The target was the PH domain of rat Rho guanine nucleotide exchange factor 28: ALLHDGLVYWKTATGRFKDILALLLTDVLLFLQEKDQKYIFAAVDQKPSVISLQKLIAREVANEERGMFLISASSAGPEMYEIHTSSKEERNNWMRRIQQAVE

The starting binder was this nanobody: QWQLVESGGGLVQAGGSLRLSCTASGFTLSDAIMGWYRQTAGNEREWVALILPGGGTNYADSVKGRFTISRDNAKNTVYLQMNSLKPEDTAVYYCTALRRVRGRPWYDYWGQGTPVTVSS

Numbering runs sequentially along each chain, with no antibody scheme. All structures and binding outcomes here were computational estimates, and none was measured.

The site was a largely hydrophobic strand surface, including target Leu23, Val28, Leu30, Leu32, Tyr39, Ile40, Phe41 and Val50, bordered by loops. The nanobody's CDR2 covered the area around target Phe41, while CDR3 reached target Ala1, Leu2 and Tyr39. From the framework, the backbone of Trp47 hydrogen-bonded to target Asp27, and Asp61 bonded to target Ser75.

The first design combined L52F and G56F in CDR2. Leu52 had rested against target Leu32, Ile40 and Phe41, and Gly56 had grazed Phe41. The pair was computed to be strongly unfavorable. No reliable binding pose emerged, perhaps because there was too little room for one or both rings.

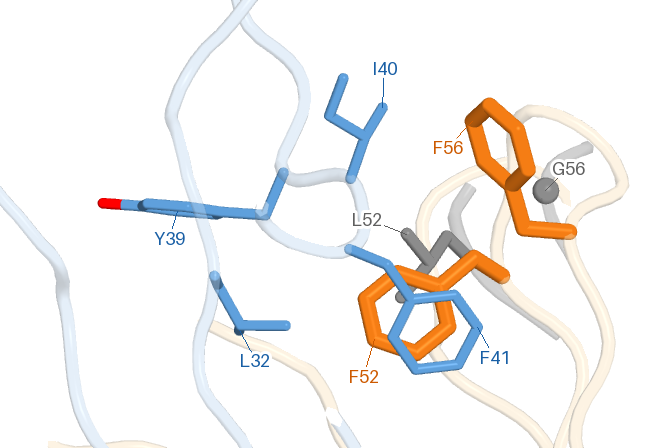
L52F and G56F near target Leu32, Tyr39, Ile40 and Phe41, with old side chains gray, new ones orange and target residues blue. Here and below, any dashes link polar atoms that lie close in one sampled model; the text counts only contacts that most of the models share.

Next came V101L and D108E in CDR3. Val101 had no consistent target contact, while Asp108 hydrogen-bonded to the backbone of target Ala1 and Leu2. These mutations were predicted to stabilize the complex, and both were carried forward. Leu101 still found no steady partner, Glu108 kept the same bonds, and framework Tyr37 gained a hydrogen bond to the backbone of target Thr26. The longer glutamate may have let the nanobody settle differently while still reaching the start of the target chain.

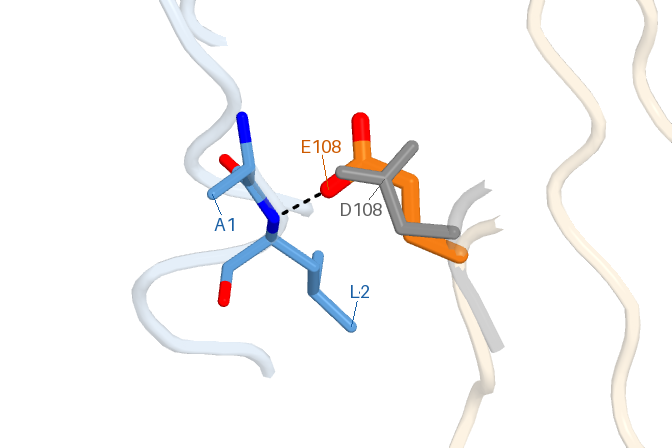
D108E beside target Ala1 and Leu2.

On that background, N58L replaced a CDR2 asparagine lying against target Phe41 and Val50. It was predicted to destabilize the complex severely. Leu58 retained only the Val50 contact, binder Trp47 lost target Val50, and binder Tyr37 lost target Thr26. A new backbone hydrogen bond from binder Gly54 to target Tyr39 suggested that the nanobody had shifted to accommodate the leucine.

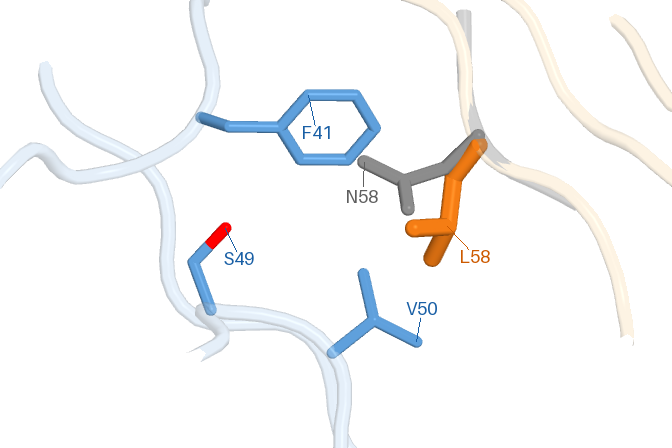
N58L with target Phe41, Ser49 and Val50.

Another design paired I33V in CDR1 with L52S. Ile33 had only brushed target Leu23 and Leu32, while Leu52 met target Leu32, Ile40 and Phe41. Relative to the best design so far, this was computed to be unfavorable. Val33 took over the Leu32 contact, and Ser52 kept the other two. A hydroxyl may have been poorly suited to this greasy patch, although the valine could also have been responsible.

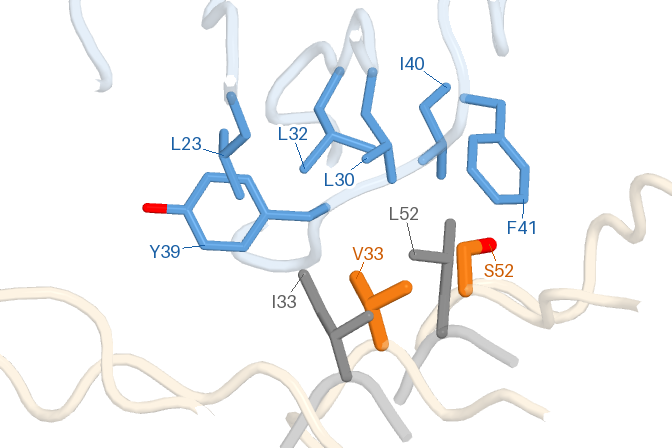
L52S and I33V among target Leu23, Leu32, Ile40 and Phe41.

N58S and E108A shortened two side chains at once: the asparagine against target Phe41 and Val50, and the glutamate bonded to target Ala1 and Leu2. A large destabilization was predicted. Ser58 reached only Phe41, and Ala108 touched Ala1 but made neither hydrogen bond, as expected without a carboxylate. Either loss could have mattered, and this design did not separate them.

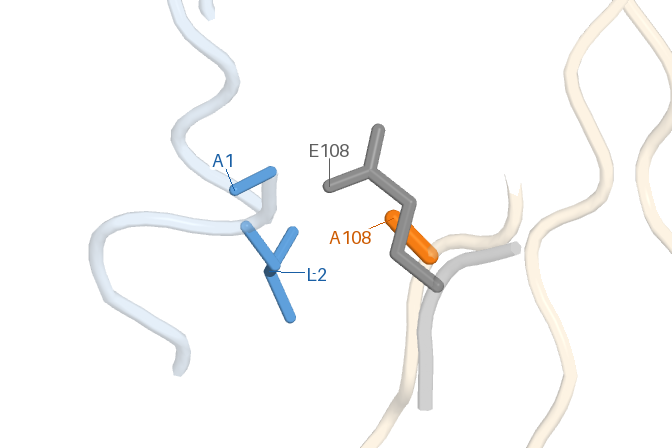
E108A next to target Ala1 and Leu2.

L52A trimmed the binder's leucine beside target Leu32, Ile40 and Phe41 to a methyl group. Predicted stability was essentially unchanged, and the leucine stayed. Ala52 still touched Ile40 and Phe41, and binder Ile33 picked up target Leu32, so the leucine's bulk appeared dispensable.

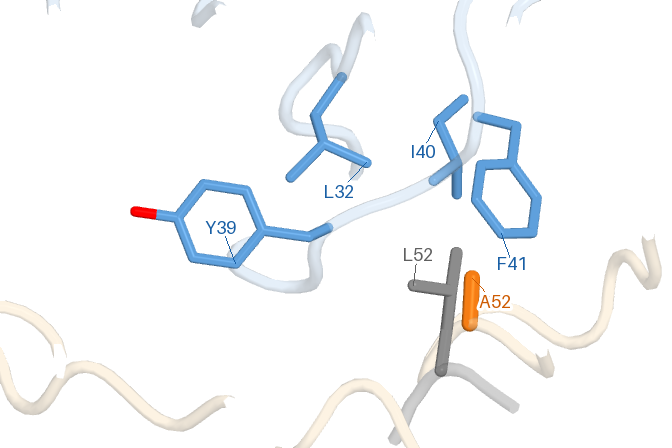
L52A facing target Leu32, Tyr39, Ile40 and Phe41.

L52Y put a phenol ring where the leucine met the same three target residues. This was computed to be highly unfavorable, and the nanobody could not be placed with confidence. With no second mutation involved, the result pointed to position 52 itself, most likely because the space could not hold a large, rigid ring.

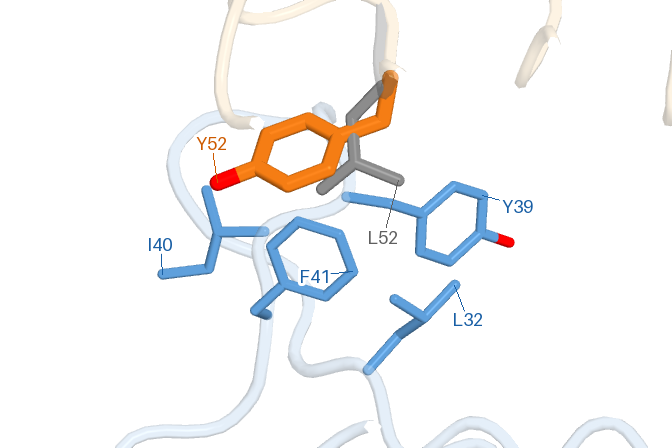
L52Y laid onto the earlier design's pose, near target Leu32, Tyr39, Ile40 and Phe41.

L52I and G56I introduced two isoleucines, one for the leucine on that hydrophobic patch and one for the glycine at the edge of target Phe41. Together they were predicted to destabilize the complex greatly. Ile52 contacted target Ile40 and Phe41 but not Leu32, and Ile56 leaned on Phe41. Alanine at 52 had given up Leu32 without penalty, so that loss was an unlikely cause. Branching close to the backbone may have crowded position 52, or the loop may have needed glycine's flexibility at 56.

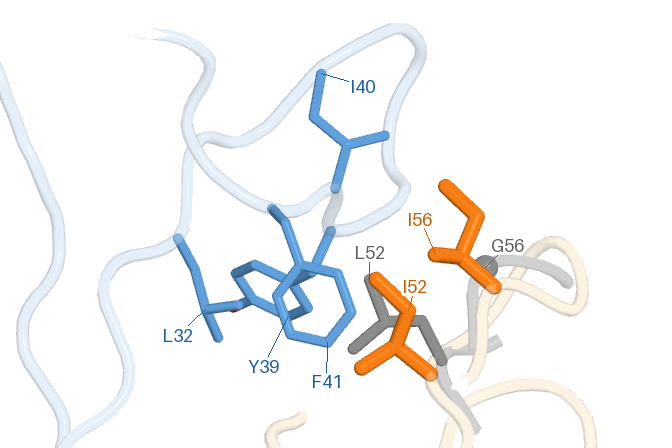
L52I and G56I around target Leu32, Ile40 and Phe41.

In CDR3, R100F replaced an arginine that hydrogen-bonded to target Tyr39. The mutation was computed to be roughly neutral and was not kept. Phe100 made no lasting contact with the target. Elsewhere, binder Arg45 formed a salt bridge with target Asp27, while binder Trp47 lost its backbone bond to that residue. Either the bond to Tyr39 contributed little, or the gains and losses offset each other.

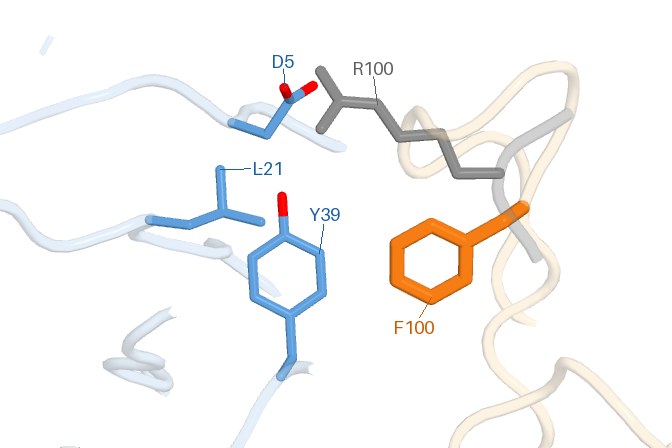
R100F near target Asp5, Leu21 and Tyr39.

L52G and T57V removed the side chain facing target Leu32, Ile40 and Phe41 and replaced a threonine that skimmed Phe41. The complex was predicted to be about as stable as with the best design so far, and neither mutation was adopted. Gly52 hardly reached Phe41, and Val57 had no regular partner. Binder Ile33 again covered target Leu32, which may have helped make up for the missing leucine.

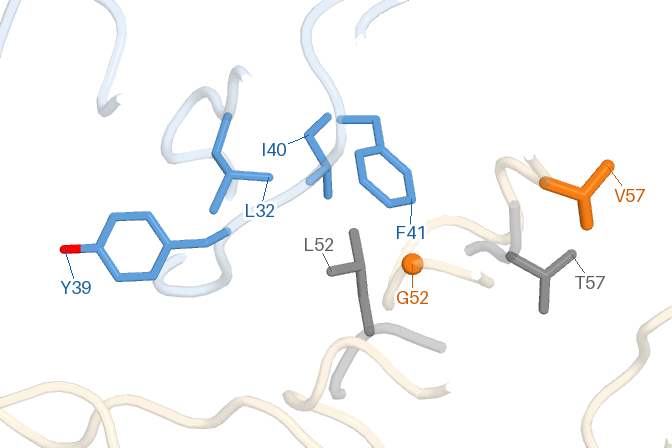
L52G and T57V with target Leu32, Tyr39, Ile40 and Phe41.

L52F was then combined with R99I. Leu52 had its usual three hydrophobic neighbors, whereas Arg99 in CDR3 had no persistent target contact. The computed effect was very unfavorable, with no dependable pose. A contribution from Ile99 could not be excluded, but every design with an aromatic residue at 52 had behaved this way, consistent with a size limit there.

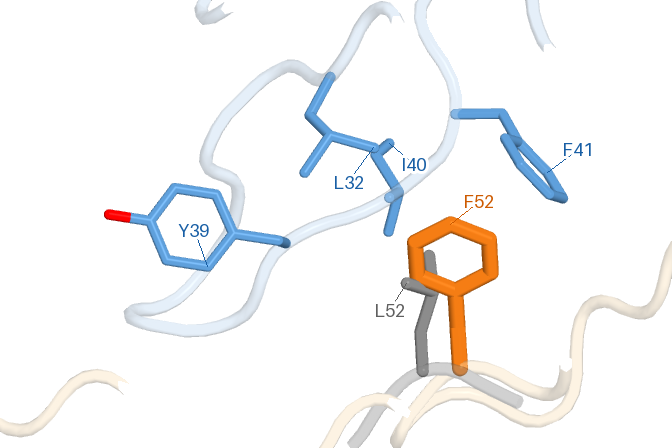
L52F beside target Leu32, Tyr39, Ile40 and Phe41.

W106F and E108D both changed CDR3. Trp106 had spread across target Leu2, Leu21, Leu23 and Tyr39, and Glu108 had held the backbone of target Ala1 and Leu2. This pair was predicted to destabilize the complex. Phe106 exchanged the Leu2 contact for target Asp5, and Asp108 kept only the hydrogen bond to Leu2. The two smaller side chains may have loosened the hold on the start of the target chain.

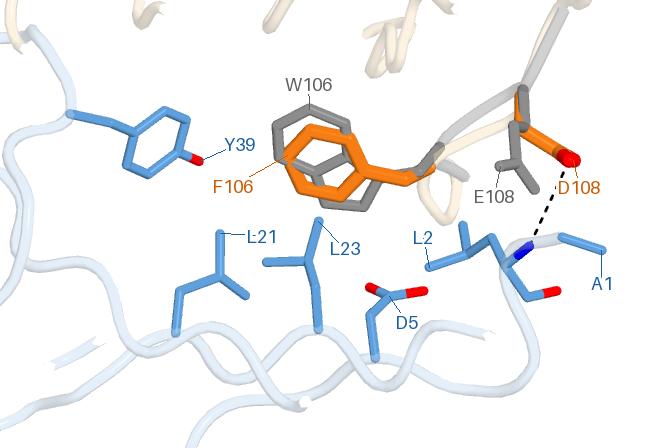
W106F and E108D among target Ala1, Leu2, Asp5, Leu21, Leu23 and Tyr39.

W106F was also made alone, changing the ring on target Leu2, Leu21, Leu23 and Tyr39 while leaving Glu108 in place. It was computed to be sharply unfavorable. Phe106 kept all four neighbors and added target Asp5, though binder Tyr37 lost target Thr26. The broader indole probably filled this surface better. The contacts did not explain why the single mutation fared worse than the pair.

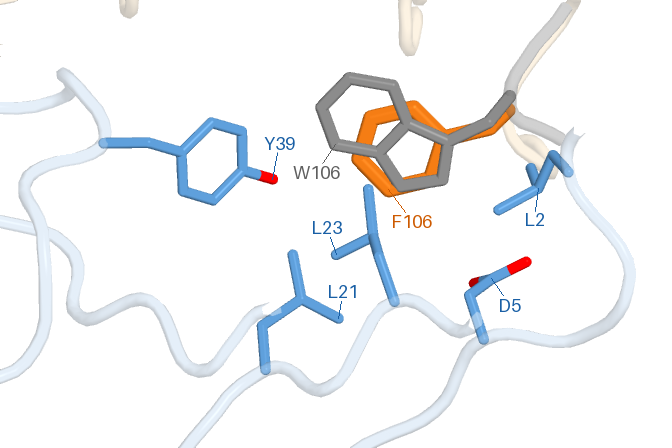
W106F against target Leu2, Asp5, Leu21, Leu23 and Tyr39.

E108D on its own restored the starting aspartate in place of the glutamate bonded to target Ala1 and Leu2. The reversal was predicted to destabilize the complex. Asp108 hydrogen-bonded only to Leu2, and binder Tyr37 moved from target Thr26 back to Asp27. Since Leu101 was still present, this suggested that the glutamate's extra methylene accounted for the earlier gain.

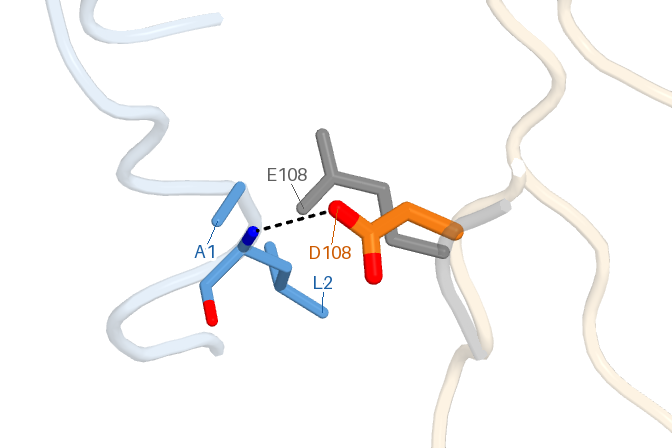
E108D alongside target Ala1 and Leu2.

N58R placed a long, charged side chain where the asparagine lay on target Phe41 and Val50. It was computed to be favorable and became part of the best design so far. Arg58 kept both contacts, binder Leu50 gained target Phe41, and framework Trp110 reached target Thr26, although Glu108 lost its two hydrogen bonds to the target backbone. Arginine may have suited this spot because its aliphatic stem can lie on hydrophobic residues while its polar tip stays in water.

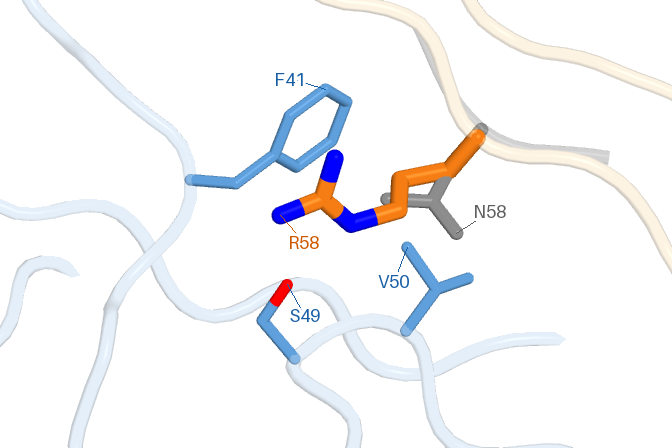
N58R by target Phe41, Ser49 and Val50.

From there, T57M and R58V replaced the threonine that brushed target Phe41 and the arginine on target Phe41 and Val50. The prediction was a major destabilization. Met57 still scarcely met Phe41, and Val58 kept both neighbors. As with leucine at 58, however, binder Gly54 bonded to target Tyr39, binder Trp47 lost target Val50, and binder Tyr37 lost target Thr26. The repeated pattern suggested that a branched hydrophobic residue at 58 shifted the pose, though the methionine was never tested alone.

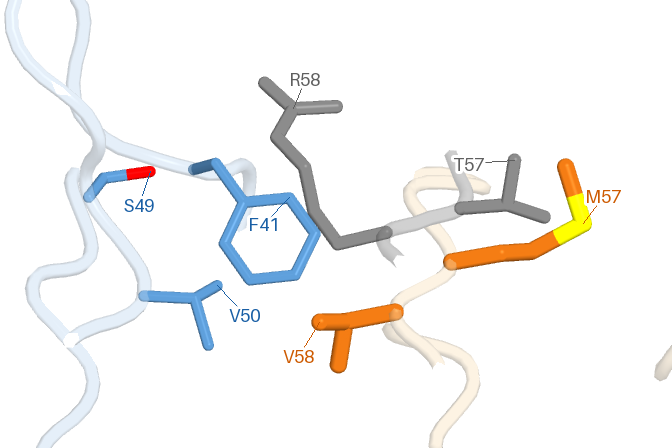
R58V and T57M near target Phe41, Ser49 and Val50.

The best design overall carried N58R, V101L and D108E, and was predicted to form a far more stable complex than the starting nanobody: QWQLVESGGGLVQAGGSLRLSCTASGFTLSDAIMGWYRQTAGNEREWVALILPGGGTRYADSVKGRFTISRDNAKNTVYLQMNSLKPEDTAVYYCTALRRLRGRPWYEYWGQGTPVTVSS

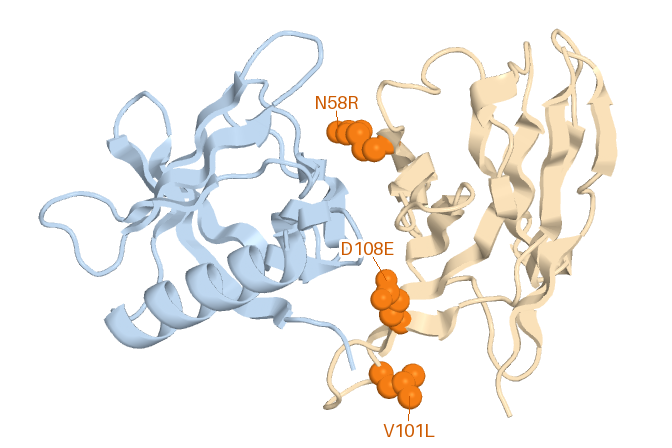
The whole final complex, with the target pale blue, the binder pale orange and the side chains changed by N58R, V101L and D108E as orange spheres.

For this target, the predictions favored a hydrophobic center with polar contacts around it. In the final model, binder Trp47, Leu50 and Leu52 covered target Val28, Leu30, Ile40, Phe41 and Val50, while binder Tyr37, the Trp47 backbone and Asp61 hydrogen-bonded to target Thr26, Asp27 and Ser75. Of those binder positions, only 52 was varied. In CDR3, the predictions preferred tryptophan to phenylalanine at 106, across target Leu2, Leu21, Leu23 and Tyr39. They also preferred glutamate to aspartate at 108, although its hydrogen bonds did not persist in the final model. At 58 they favored the long, polar-tipped arginine.

The clearest things to avoid were an aromatic ring at 52 and leucine at 58. Position 52 accepted leucine, alanine and, alongside T57V, glycine. Designs with serine or valine at 58, serine or isoleucine at 52, alanine at 108, or a bulky replacement for Gly56 were also computed to be unfavorable, but each carried a second mutation, so those warnings were less certain.